# Antibody Fv design against the RelE toxin

The target is the addiction module toxin RelE from the Parcubacteria group.

Target sequence (its residues carry no prefix): MPTLEKLLFKFNKEDRKILEYLISRIASPNWQSLNIKKLKGYQDIFRLRKGKIRIIFIKIGKNIRIINIERRKENTYNL

Starting Fv (heavy chain H: and light chain L:, each numbered sequentially): VH: QVQLQQSGTELMRPGASVKISCKAFGYTFTDHDMNWMKQRPGQGLDWIGYIRPYDGDTTNNRKFKGKATLTVDRSSSTAYMELSSLTSEDSAVYYCARFSALDRALDYWGQGTLVTVSA VL: DIVLTQSPTYLAVSLGQRATISCRASESVYLFDMNNLHWYQQKPGQPPKLLIYRASNLASGIPARFSGSGSRTDFTLTINPVETDDVATYYCQQSLKTPSTFGSGTKLEIK

The two are predicted to dock like this:
Amino acid sequence: MPTLEKLLFKFNKEDRKILEYLISRIASPNWQSLNIKKLKGYQDIFRLRKGKIRIIFIKIGKNIRIINIERRKENTYNL
Amino acid sequence: QVQLQQSGTELMRPGASVKISCKAFGYTFTDHDMNWMKQRPGQGLDWIGYIRPYDGDTTNNRKFKGKATLTVDRSSSTAYMELSSLTSEDSAVYYCARFSALDRALDYWGQGTLVTVSA
Amino acid sequence: DIVLTQSPTYLAVSLGQRATISCRASESVYLFDMNNLHWYQQKPGQPPKLLIYRASNLASGIPARFSGSGSRTDFTLTINPVETDDVATYYCQQSLKTPSTFGSGTKLEIK
Repeated sequence: MPTLEKLLFKFNKEDRKILEYLISRIASPNWQSLNIKKLKGYQDIFRLRKGKIRIIFIKIGKNIRIINIERRKENTYNL
Repeated sequence: QVQLQQSGTELMRPGASVKISCKAFGYTFTDHDMNWMKQRPGQGLDWIGYIRPYDGDTTNNRKFKGKATLTVDRSSSTAYMELSSLTSEDSAVYYCARFSALDRALDYWGQGTLVTVSA
Repeated sequence: DIVLTQSPTYLAVSLGQRATISCRASESVYLFDMNNLHWYQQKPGQPPKLLIYRASNLASGIPARFSGSGSRTDFTLTINPVETDDVATYYCQQSLKTPSTFGSGTKLEIK
């Protein structure tokens, strides 16, 4: 199971700031204005979407574990 | 020490309802989901569902939709399962078990509650 | 639903020998670098007890003669050497998808 530091390793400094903010929001009790869904068919796995960023995490009570972080490639077709 | 203490044996008539308790000791009740299982004599385990004490979120196996209702009382650190419209098919041992987020497994189990539904 | 098929249903093993129990899932229980497959021991009149979590991790207080292996759909519980205290029924369980499901169990006996 990867550590949060290892998950963040592949992101540049600017992206890491955004991710740290989103992770702090995931850990908070208030998820209003966040695009978070519980993944269908899973008891405790959630996905946060923010633009091209996706954070996959486990939440049970106050216990949060970030299990994957992805950034989708930019769509070059519309440039 | 983590412990789950279930209510005692229930001898029930068909058509009645029964509410089984599972009191948690030795950990912060809202930090872990509670799962419920059914085991008929000499048979395997059926997962009934879970409840999240933190926010009351619950999901039942469709096999038990309308049969089992899961609730919690946070002030007493107790989870409950109510079985409605009892039939002989509901005669079984019922277990509560704590879900460990880290292990992703059921790390502590209650001692079981025997429910017997007589004809 | 993910079906877990255990084999054998019954297993008789001499004291000091190796016991091997198989669990096969109808679809992968692997997600995000985790196999969501666990093993439990149940003795008569007792609740199940966690032995192995996430395929290969020994639960607290469980003797090292228990081990687990496998990935995705194929998993094995190994008891080596088998002792008299190991007479029980063993279940695999997946916690990846709801409804969570159990294997039908393997009853271990001493020859």

All structures and binding effects described here come from computation, not from measurement.

## 1. L:Asn36Thr/L:Thr98Ile

Once L:Asn36Thr/L:Thr98Ile is introduced, the predicted interaction with the target stays about the same. Neither residue at L:36, in CDR-L1, makes steady contact. In CDR-L3, L:Ile98 keeps the backbone-to-backbone hydrogen bond to Gly41 but lacks the additional bond that L:Thr98 makes there. It packs against Gly41 and Tyr42 as well as Gln43, so added packing may offset the lost bond. The starting design remains the incumbent.

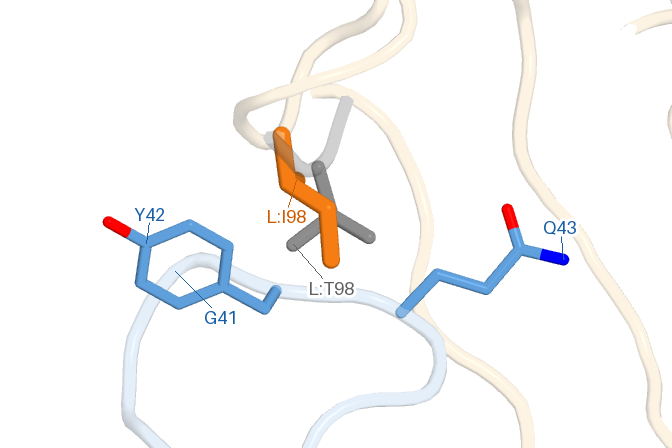
L:Thr98Ile beside Gly41, Tyr42 and Gln43, with the old side chain gray, the new one orange and target residues blue. These views use one predicted model apiece and draw its polar contacts as dashes; the description keeps to bonds found in a majority of the models.

## 2. H:Tyr54Phe/L:Leu96Val

With H:Tyr54Phe/L:Leu96Val, binding is expected to stay level with the incumbent. H:Phe54, in CDR-H2, rests on Gly61 just as tyrosine does, suggesting that the hydroxyl is dispensable. In CDR-L3, the shorter L:Val96 only grazes Gly41 and Tyr42, whereas leucine packs against Tyr42. Neither change is kept.

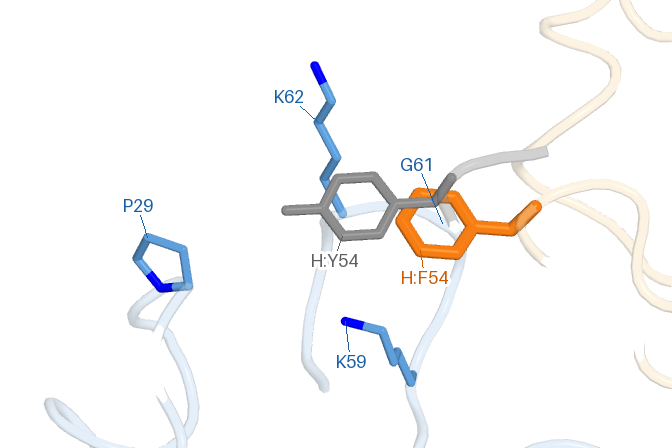
H:Tyr54Phe with Lys59, Gly61 and Lys62.

## 3. H:Arg52Lys/L:Thr98Ile

The H:Arg52Lys/L:Thr98Ile variant is likely a tighter binder than the incumbent, by prediction. In CDR-H2, H:Arg52 packs on Phe46 and hydrogen-bonds to the Lys59 backbone; H:Lys52 instead forms a salt bridge with Asp44. H:Arg104 gives up its own bridge to Asp44, bonding to the Gln43 backbone and packing on Ile45. L:Ile98 again lies against Gly41 and Tyr42.

Since L:Ile98 brings no evident gain in trial 1, the rearrangement around Asp44 may matter, but neither change is tested alone. Both carry forward.

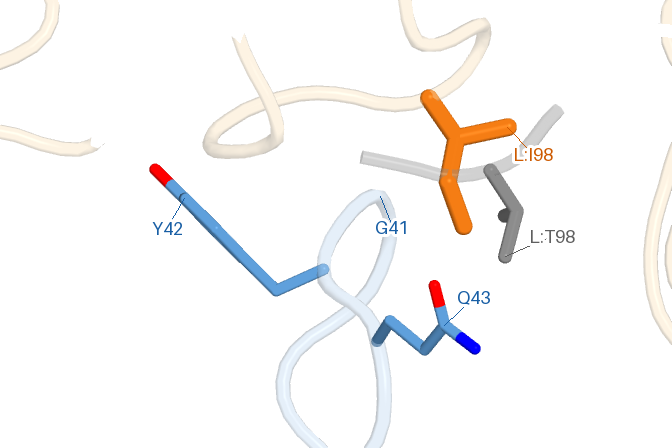
L:Thr98Ile with Gly41, Tyr42 and Gln43.

## 4. H:Leu102Gln

One would expect H:Leu102Gln to bind more weakly than the incumbent. This CDR-H3 leucine packs against Arg65, while glutamine only brushes Arg65 and Met1. A nonpolar side chain probably suits the aliphatic part of that arginine better than an amide does. Leucine stays.

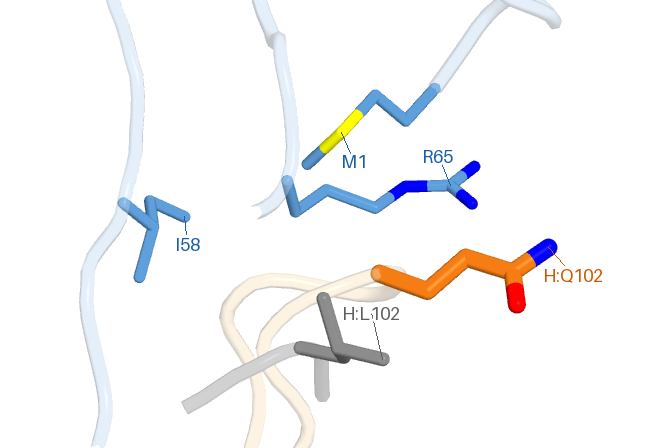
H:Leu102Gln with Met1, Ile58 and Arg65.

## 5. H:Phe99Leu

Once H:Phe99Leu is introduced, the modelled interaction weakens. The CDR-H3 phenylalanine lies against Gln43, whereas leucine contacts Ile60 instead. H:Asp33 also loses its hydrogen bond to Gln43, and new contacts with Asn63 apparently do not compensate. A broad, flat ring may help hold Gln43 in place. The change is dropped.

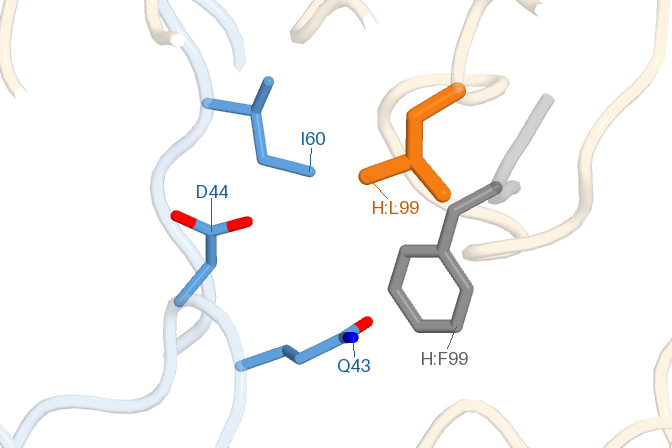
H:Phe99Leu with Gln43, Asp44 and Ile60.

## 6. H:Arg104Ser

With H:Arg104Ser, binding is expected to fall sharply relative to the incumbent. This CDR-H3 arginine hydrogen-bonds to the Gln43 backbone and packs on Ile45. Serine is probably too short to do either, although the variant cannot be placed reliably on the target to check this. Arginine stays.

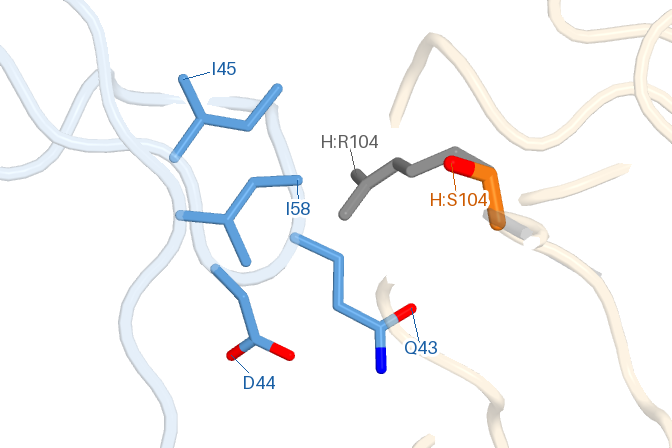
H:Arg104Ser laid onto the earlier design's pose, with Gln43, Asp44, Ile45 and Ile58.

## 7. H:Arg104Tyr

H:Arg104Tyr is predicted to be a tighter binder than the incumbent. Tyrosine preserves the hydrogen bond to the Gln43 backbone and packs on Ile58 as well as Ile45. Its ring plausibly suits these hydrophobic strand residues better than a charged group, while its hydroxyl can still donate a hydrogen bond.

Elsewhere, H:Asp31 bonds to Lys62 and Asn63 and H:Phe99 regains Ile60, though H:Leu102 no longer packs on Arg65. The variant becomes the incumbent.

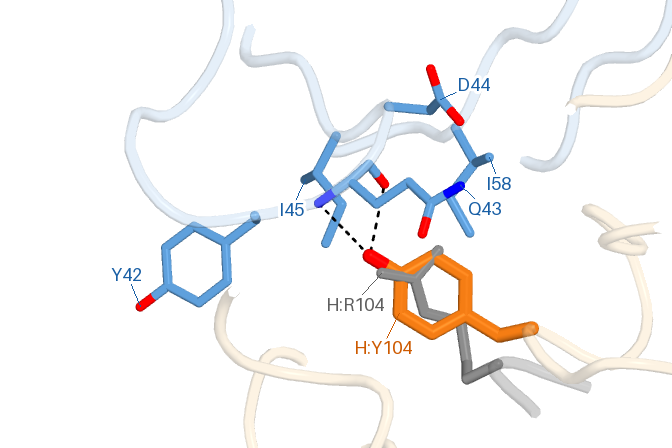
H:Arg104Tyr with Gln43, Ile45 and Ile58.

## 8. H:Lys52Arg/L:Phe32Tyr

One would expect H:Lys52Arg/L:Phe32Tyr to bind more tightly than the incumbent. The restored H:Arg52 keeps the Asp44 salt bridge and also reaches the Lys59 backbone, as a guanidinium group with several donors can. In CDR-L1, L:Tyr32 keeps phenylalanine's packing on Ile56 and Ile67 and exchanges Leu39 for Asn68, a more polar neighbour that may suit tyrosine. Either change could account for the gain, and both carry forward.

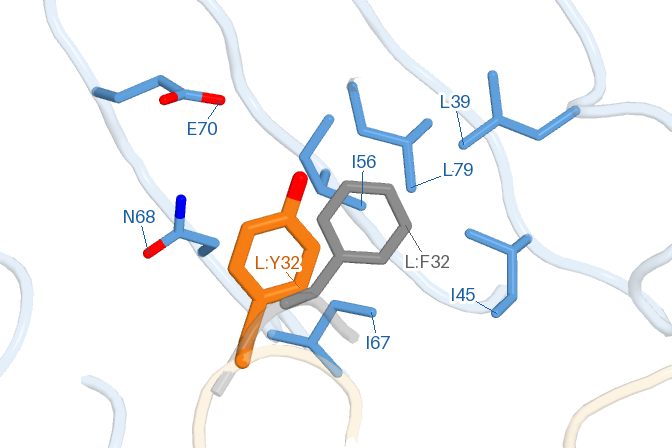
L:Phe32Tyr with Leu39, Ile56, Ile67 and Asn68.

## 9. H:Tyr104Glu/L:Leu31Tyr

Once H:Tyr104Glu/L:Leu31Tyr is introduced, the predicted interaction weakens greatly, and no dependable arrangement of the complex emerges. Glutamate would put a negative charge beside Ile45 and Ile58 and could not donate tyrosine's hydrogen bond to Gln43. L:Leu31, in CDR-L1, only skims Tyr42, Ile45 and Ile67, but a larger ring might crowd them. The effects cannot be separated, and both changes are discarded.

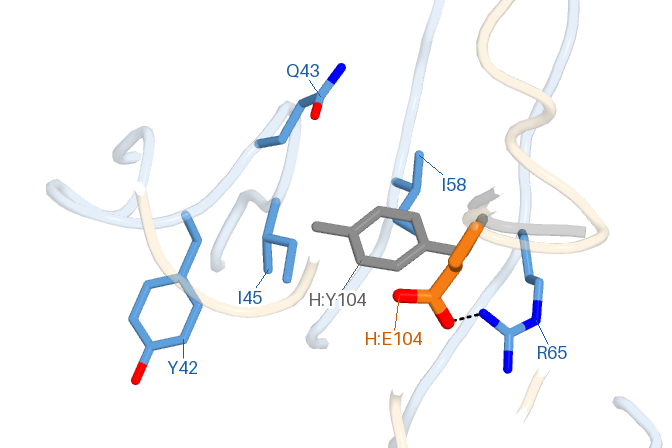
H:Tyr104Glu with Gln43, Ile45 and Ile58.

## 10. H:Phe99Ala

With H:Phe99Ala, binding is expected to drop far below that of the incumbent. Phenylalanine spans Gln43 and Ile60, while alanine makes no lasting contact. H:Tyr104 picks up Ile60, but H:Asp31 loses Lys62 and H:Arg52 loses Lys59. Together with trial 5, this suggests that the ring both fills space and steadies neighbouring contacts. Phenylalanine stays.

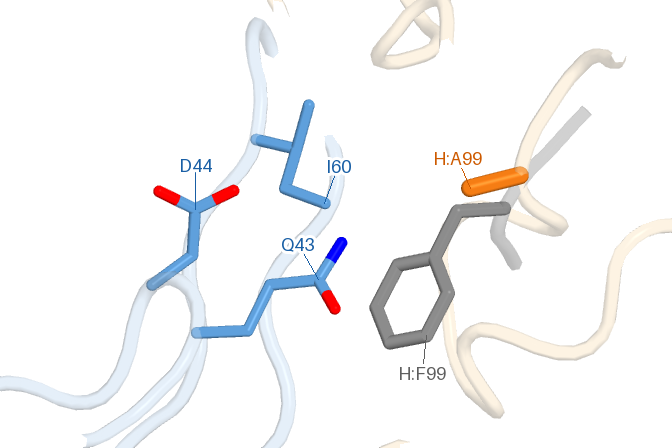
H:Phe99Ala with Gln43, Asp44 and Ile60.

## 11. H:Tyr54His

H:Tyr54His is predicted to be roughly on par with the incumbent. The smaller ring makes only glancing contact with Gly61, and the bond from H:Arg52 to the Lys59 backbone disappears. Neither contact seems essential by itself. The incumbent is retained.

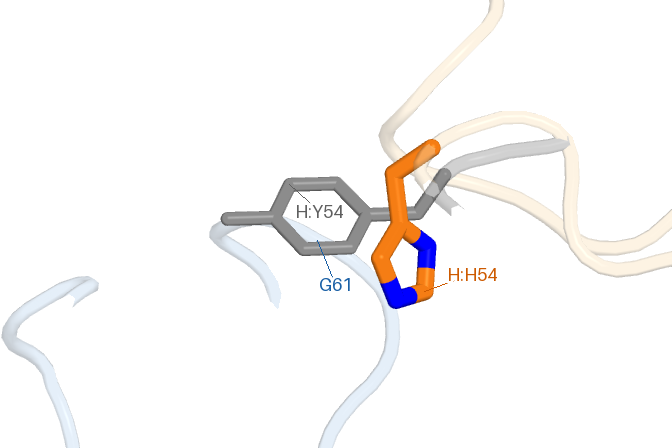
H:Tyr54His with Gly61.

## 12. H:Tyr50Thr/H:Tyr54Asn

One would expect H:Tyr50Thr/H:Tyr54Asn to bind much more weakly than the incumbent. Both changes remove rings from CDR-H2. H:Thr50 hydrogen-bonds to Gln43 instead of packing against it, H:Asp33 loses its own bond to Gln43, and H:Asn54 scarcely reaches Gly61. Because histidine at H:54 tolerates a similar loss of contact, H:50 is the likelier cause, though it is not tested alone. Neither change is kept.

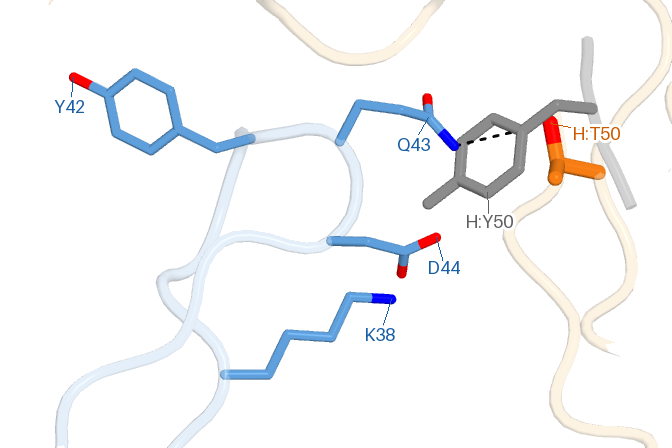
H:Tyr50Thr with Lys38, Tyr42, Gln43 and Asp44.

## 13. H:Asn35Ser/L:Ile98Val

Once H:Asn35Ser/L:Ile98Val is introduced, the modelled interaction weakens. Both residues at H:35, in CDR-H1, sit at the fringe of Gln43, and L:Val98 keeps isoleucine's backbone bond to Gly41 and its packing on Gly41 and Tyr42. Apart from H:Asp31 no longer packing on Lys62, the contacts offer little explanation. The incumbent stands.

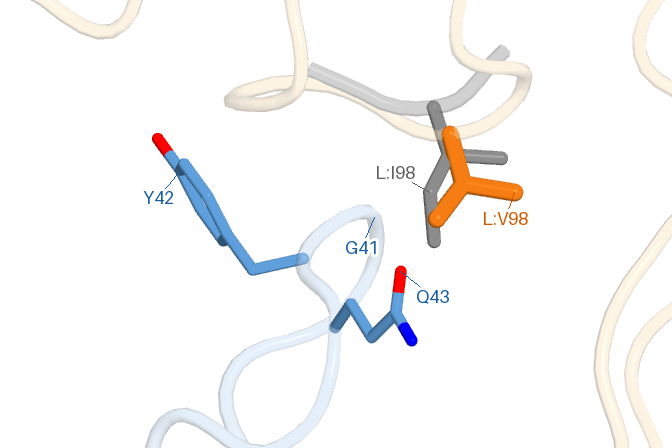
L:Ile98Val with Gly41, Tyr42 and Gln43.

## 14. H:Phe99Ala/L:Asp33Glu

With H:Phe99Ala/L:Asp33Glu, binding is expected to decrease steeply relative to the incumbent. In CDR-L1, L:Glu33 forms a backbone hydrogen bond with Met1 and packs on Pro2, where aspartate has no steady partner. H:Asp57 also gains a salt bridge with Lys38. However, H:Ala99 again loses Gln43 and Ile60, and H:Asp31 lets go of Lys62 and Asn63. The new contacts apparently cannot replace the ring, and the pair is dropped.

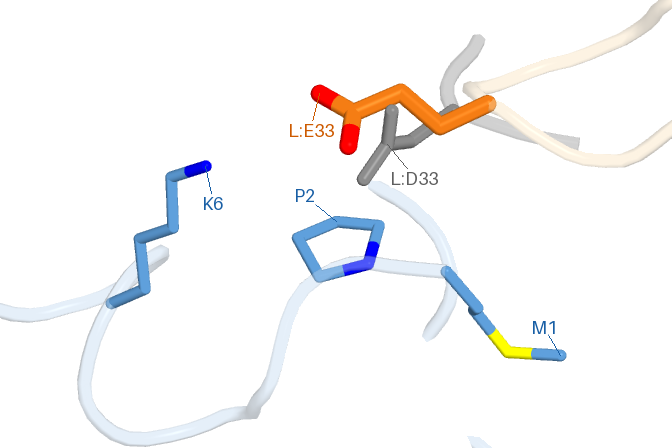
L:Asp33Glu with Met1, Pro2 and Lys6.

## 15. L:Tyr32Asp

L:Tyr32Asp is predicted to bind about as well as the incumbent. Aspartate gives up Ile56 and Asn68, keeps Ile67, and forms a salt bridge and a backbone hydrogen bond with Arg65. Elsewhere, H:Tyr50 gains Asp44 while H:Asp31 loses Lys62 and Asn63. Charge pairing thus seems able to substitute for aromatic packing here. With no clear gain, tyrosine stays.

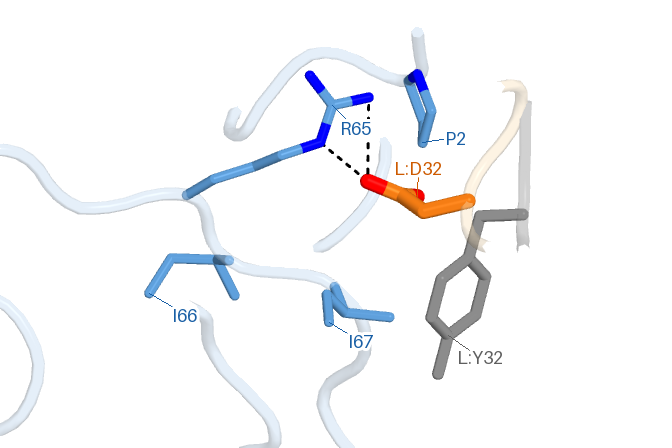
L:Tyr32Asp with Arg65, Ile66 and Ile67, the old binder laid onto the new pose.

## 16. H:Phe99Ala/L:Tyr32Phe

One would expect H:Phe99Ala/L:Tyr32Phe to bind far more weakly than the incumbent. The changes remove the ring against Gln43 and Ile60 and the hydroxyl of the ring against Ile56, Ile67 and Asn68. The resulting pose is too uncertain to interpret. H:Phe99Ala alone produces a large predicted loss, so this says little about L:Phe32. Both are discarded.

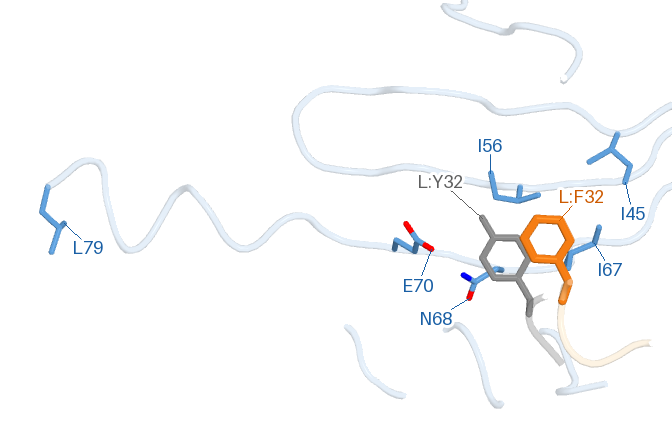
L:Tyr32Phe with Ile56, Ile67 and Asn68.

## 17. H:Ala101Glu/L:Leu96Phe

Once H:Ala101Glu/L:Leu96Phe is introduced, the predicted interaction weakens severely, leaving no trustworthy pose. In the incumbent, H:Ala101 of CDR-H3 packs on Ile60 and L:Leu96 on Tyr42. Glutamate may force a bulky charged group against a hydrophobic surface, or phenylalanine may crowd Tyr42. Neither possibility is isolated, and neither change is kept.

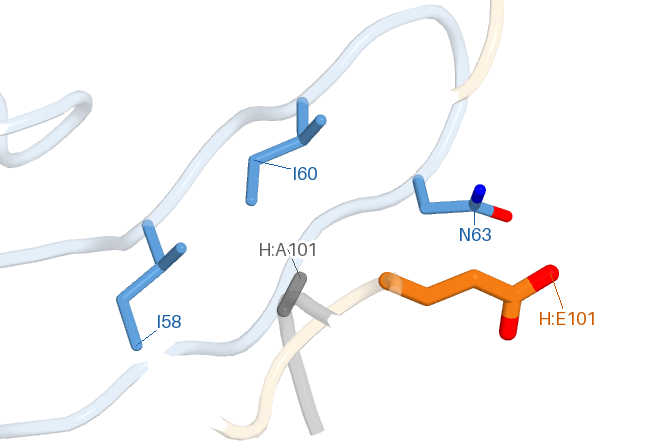
H:Ala101Glu with Ile58, Ile60 and Asn63.

## Overall best design

The best design is the trial 8 variant, which differs from the start by H:Arg104Tyr/L:Phe32Tyr/L:Thr98Ile. It is predicted to bind far better than the starting Fv, with moderate confidence in the modelled interface.

Final sequence: VH: QVQLQQSGTELMRPGASVKISCKAFGYTFTDHDMNWMKQRPGQGLDWIGYIRPYDGDTTNNRKFKGKATLTVDRSSSTAYMELSSLTSEDSAVYYCARFSALDYALDYWGQGTLVTVSA VL: DIVLTQSPTYLAVSLGQRATISCRASESVYLYDMNNLHWYQQKPGQPPKLLIYRASNLASGIPARFSGSGSRTDFTLTINPVETDDVATYYCQQSLKIPSTFGSGTKLEIK

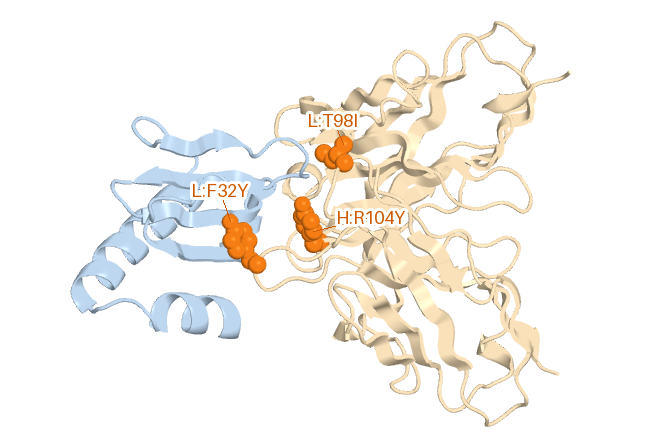
The whole final complex, with the target pale blue, the binder pale orange and side chains that differ from the start as orange spheres.

## What this target wants from a binder

The predictions favor aromatic CDR-H3 side chains against the Gly41–Asp44 loop and nearby isoleucines. The clearest cases are phenylalanine at H:99, spanning Gln43 and Ile60, and tyrosine at H:104, combining a hydrogen bond to the Gln43 backbone with packing on Ile45 and Ile58. Leucine is preferred to glutamine at H:102.

Evidence from paired changes is less direct. It favors a ring at H:50 against Gln43, a positive residue at H:52 for Asp44, a small one at H:101 against Ile60, and isoleucine at L:98 against Gly41 and Tyr42. There is more freedom at H:54, which accepts other rings, and at L:32, where tyrosine on Ile56 and Ile67 and aspartate paired with Arg65 fare similarly.

The predictions argue most firmly against shrinking H:99 or putting serine at H:104, and more tentatively against glutamate at H:101 or H:104. Extra peripheral contacts are not expected to make up for lost central packing.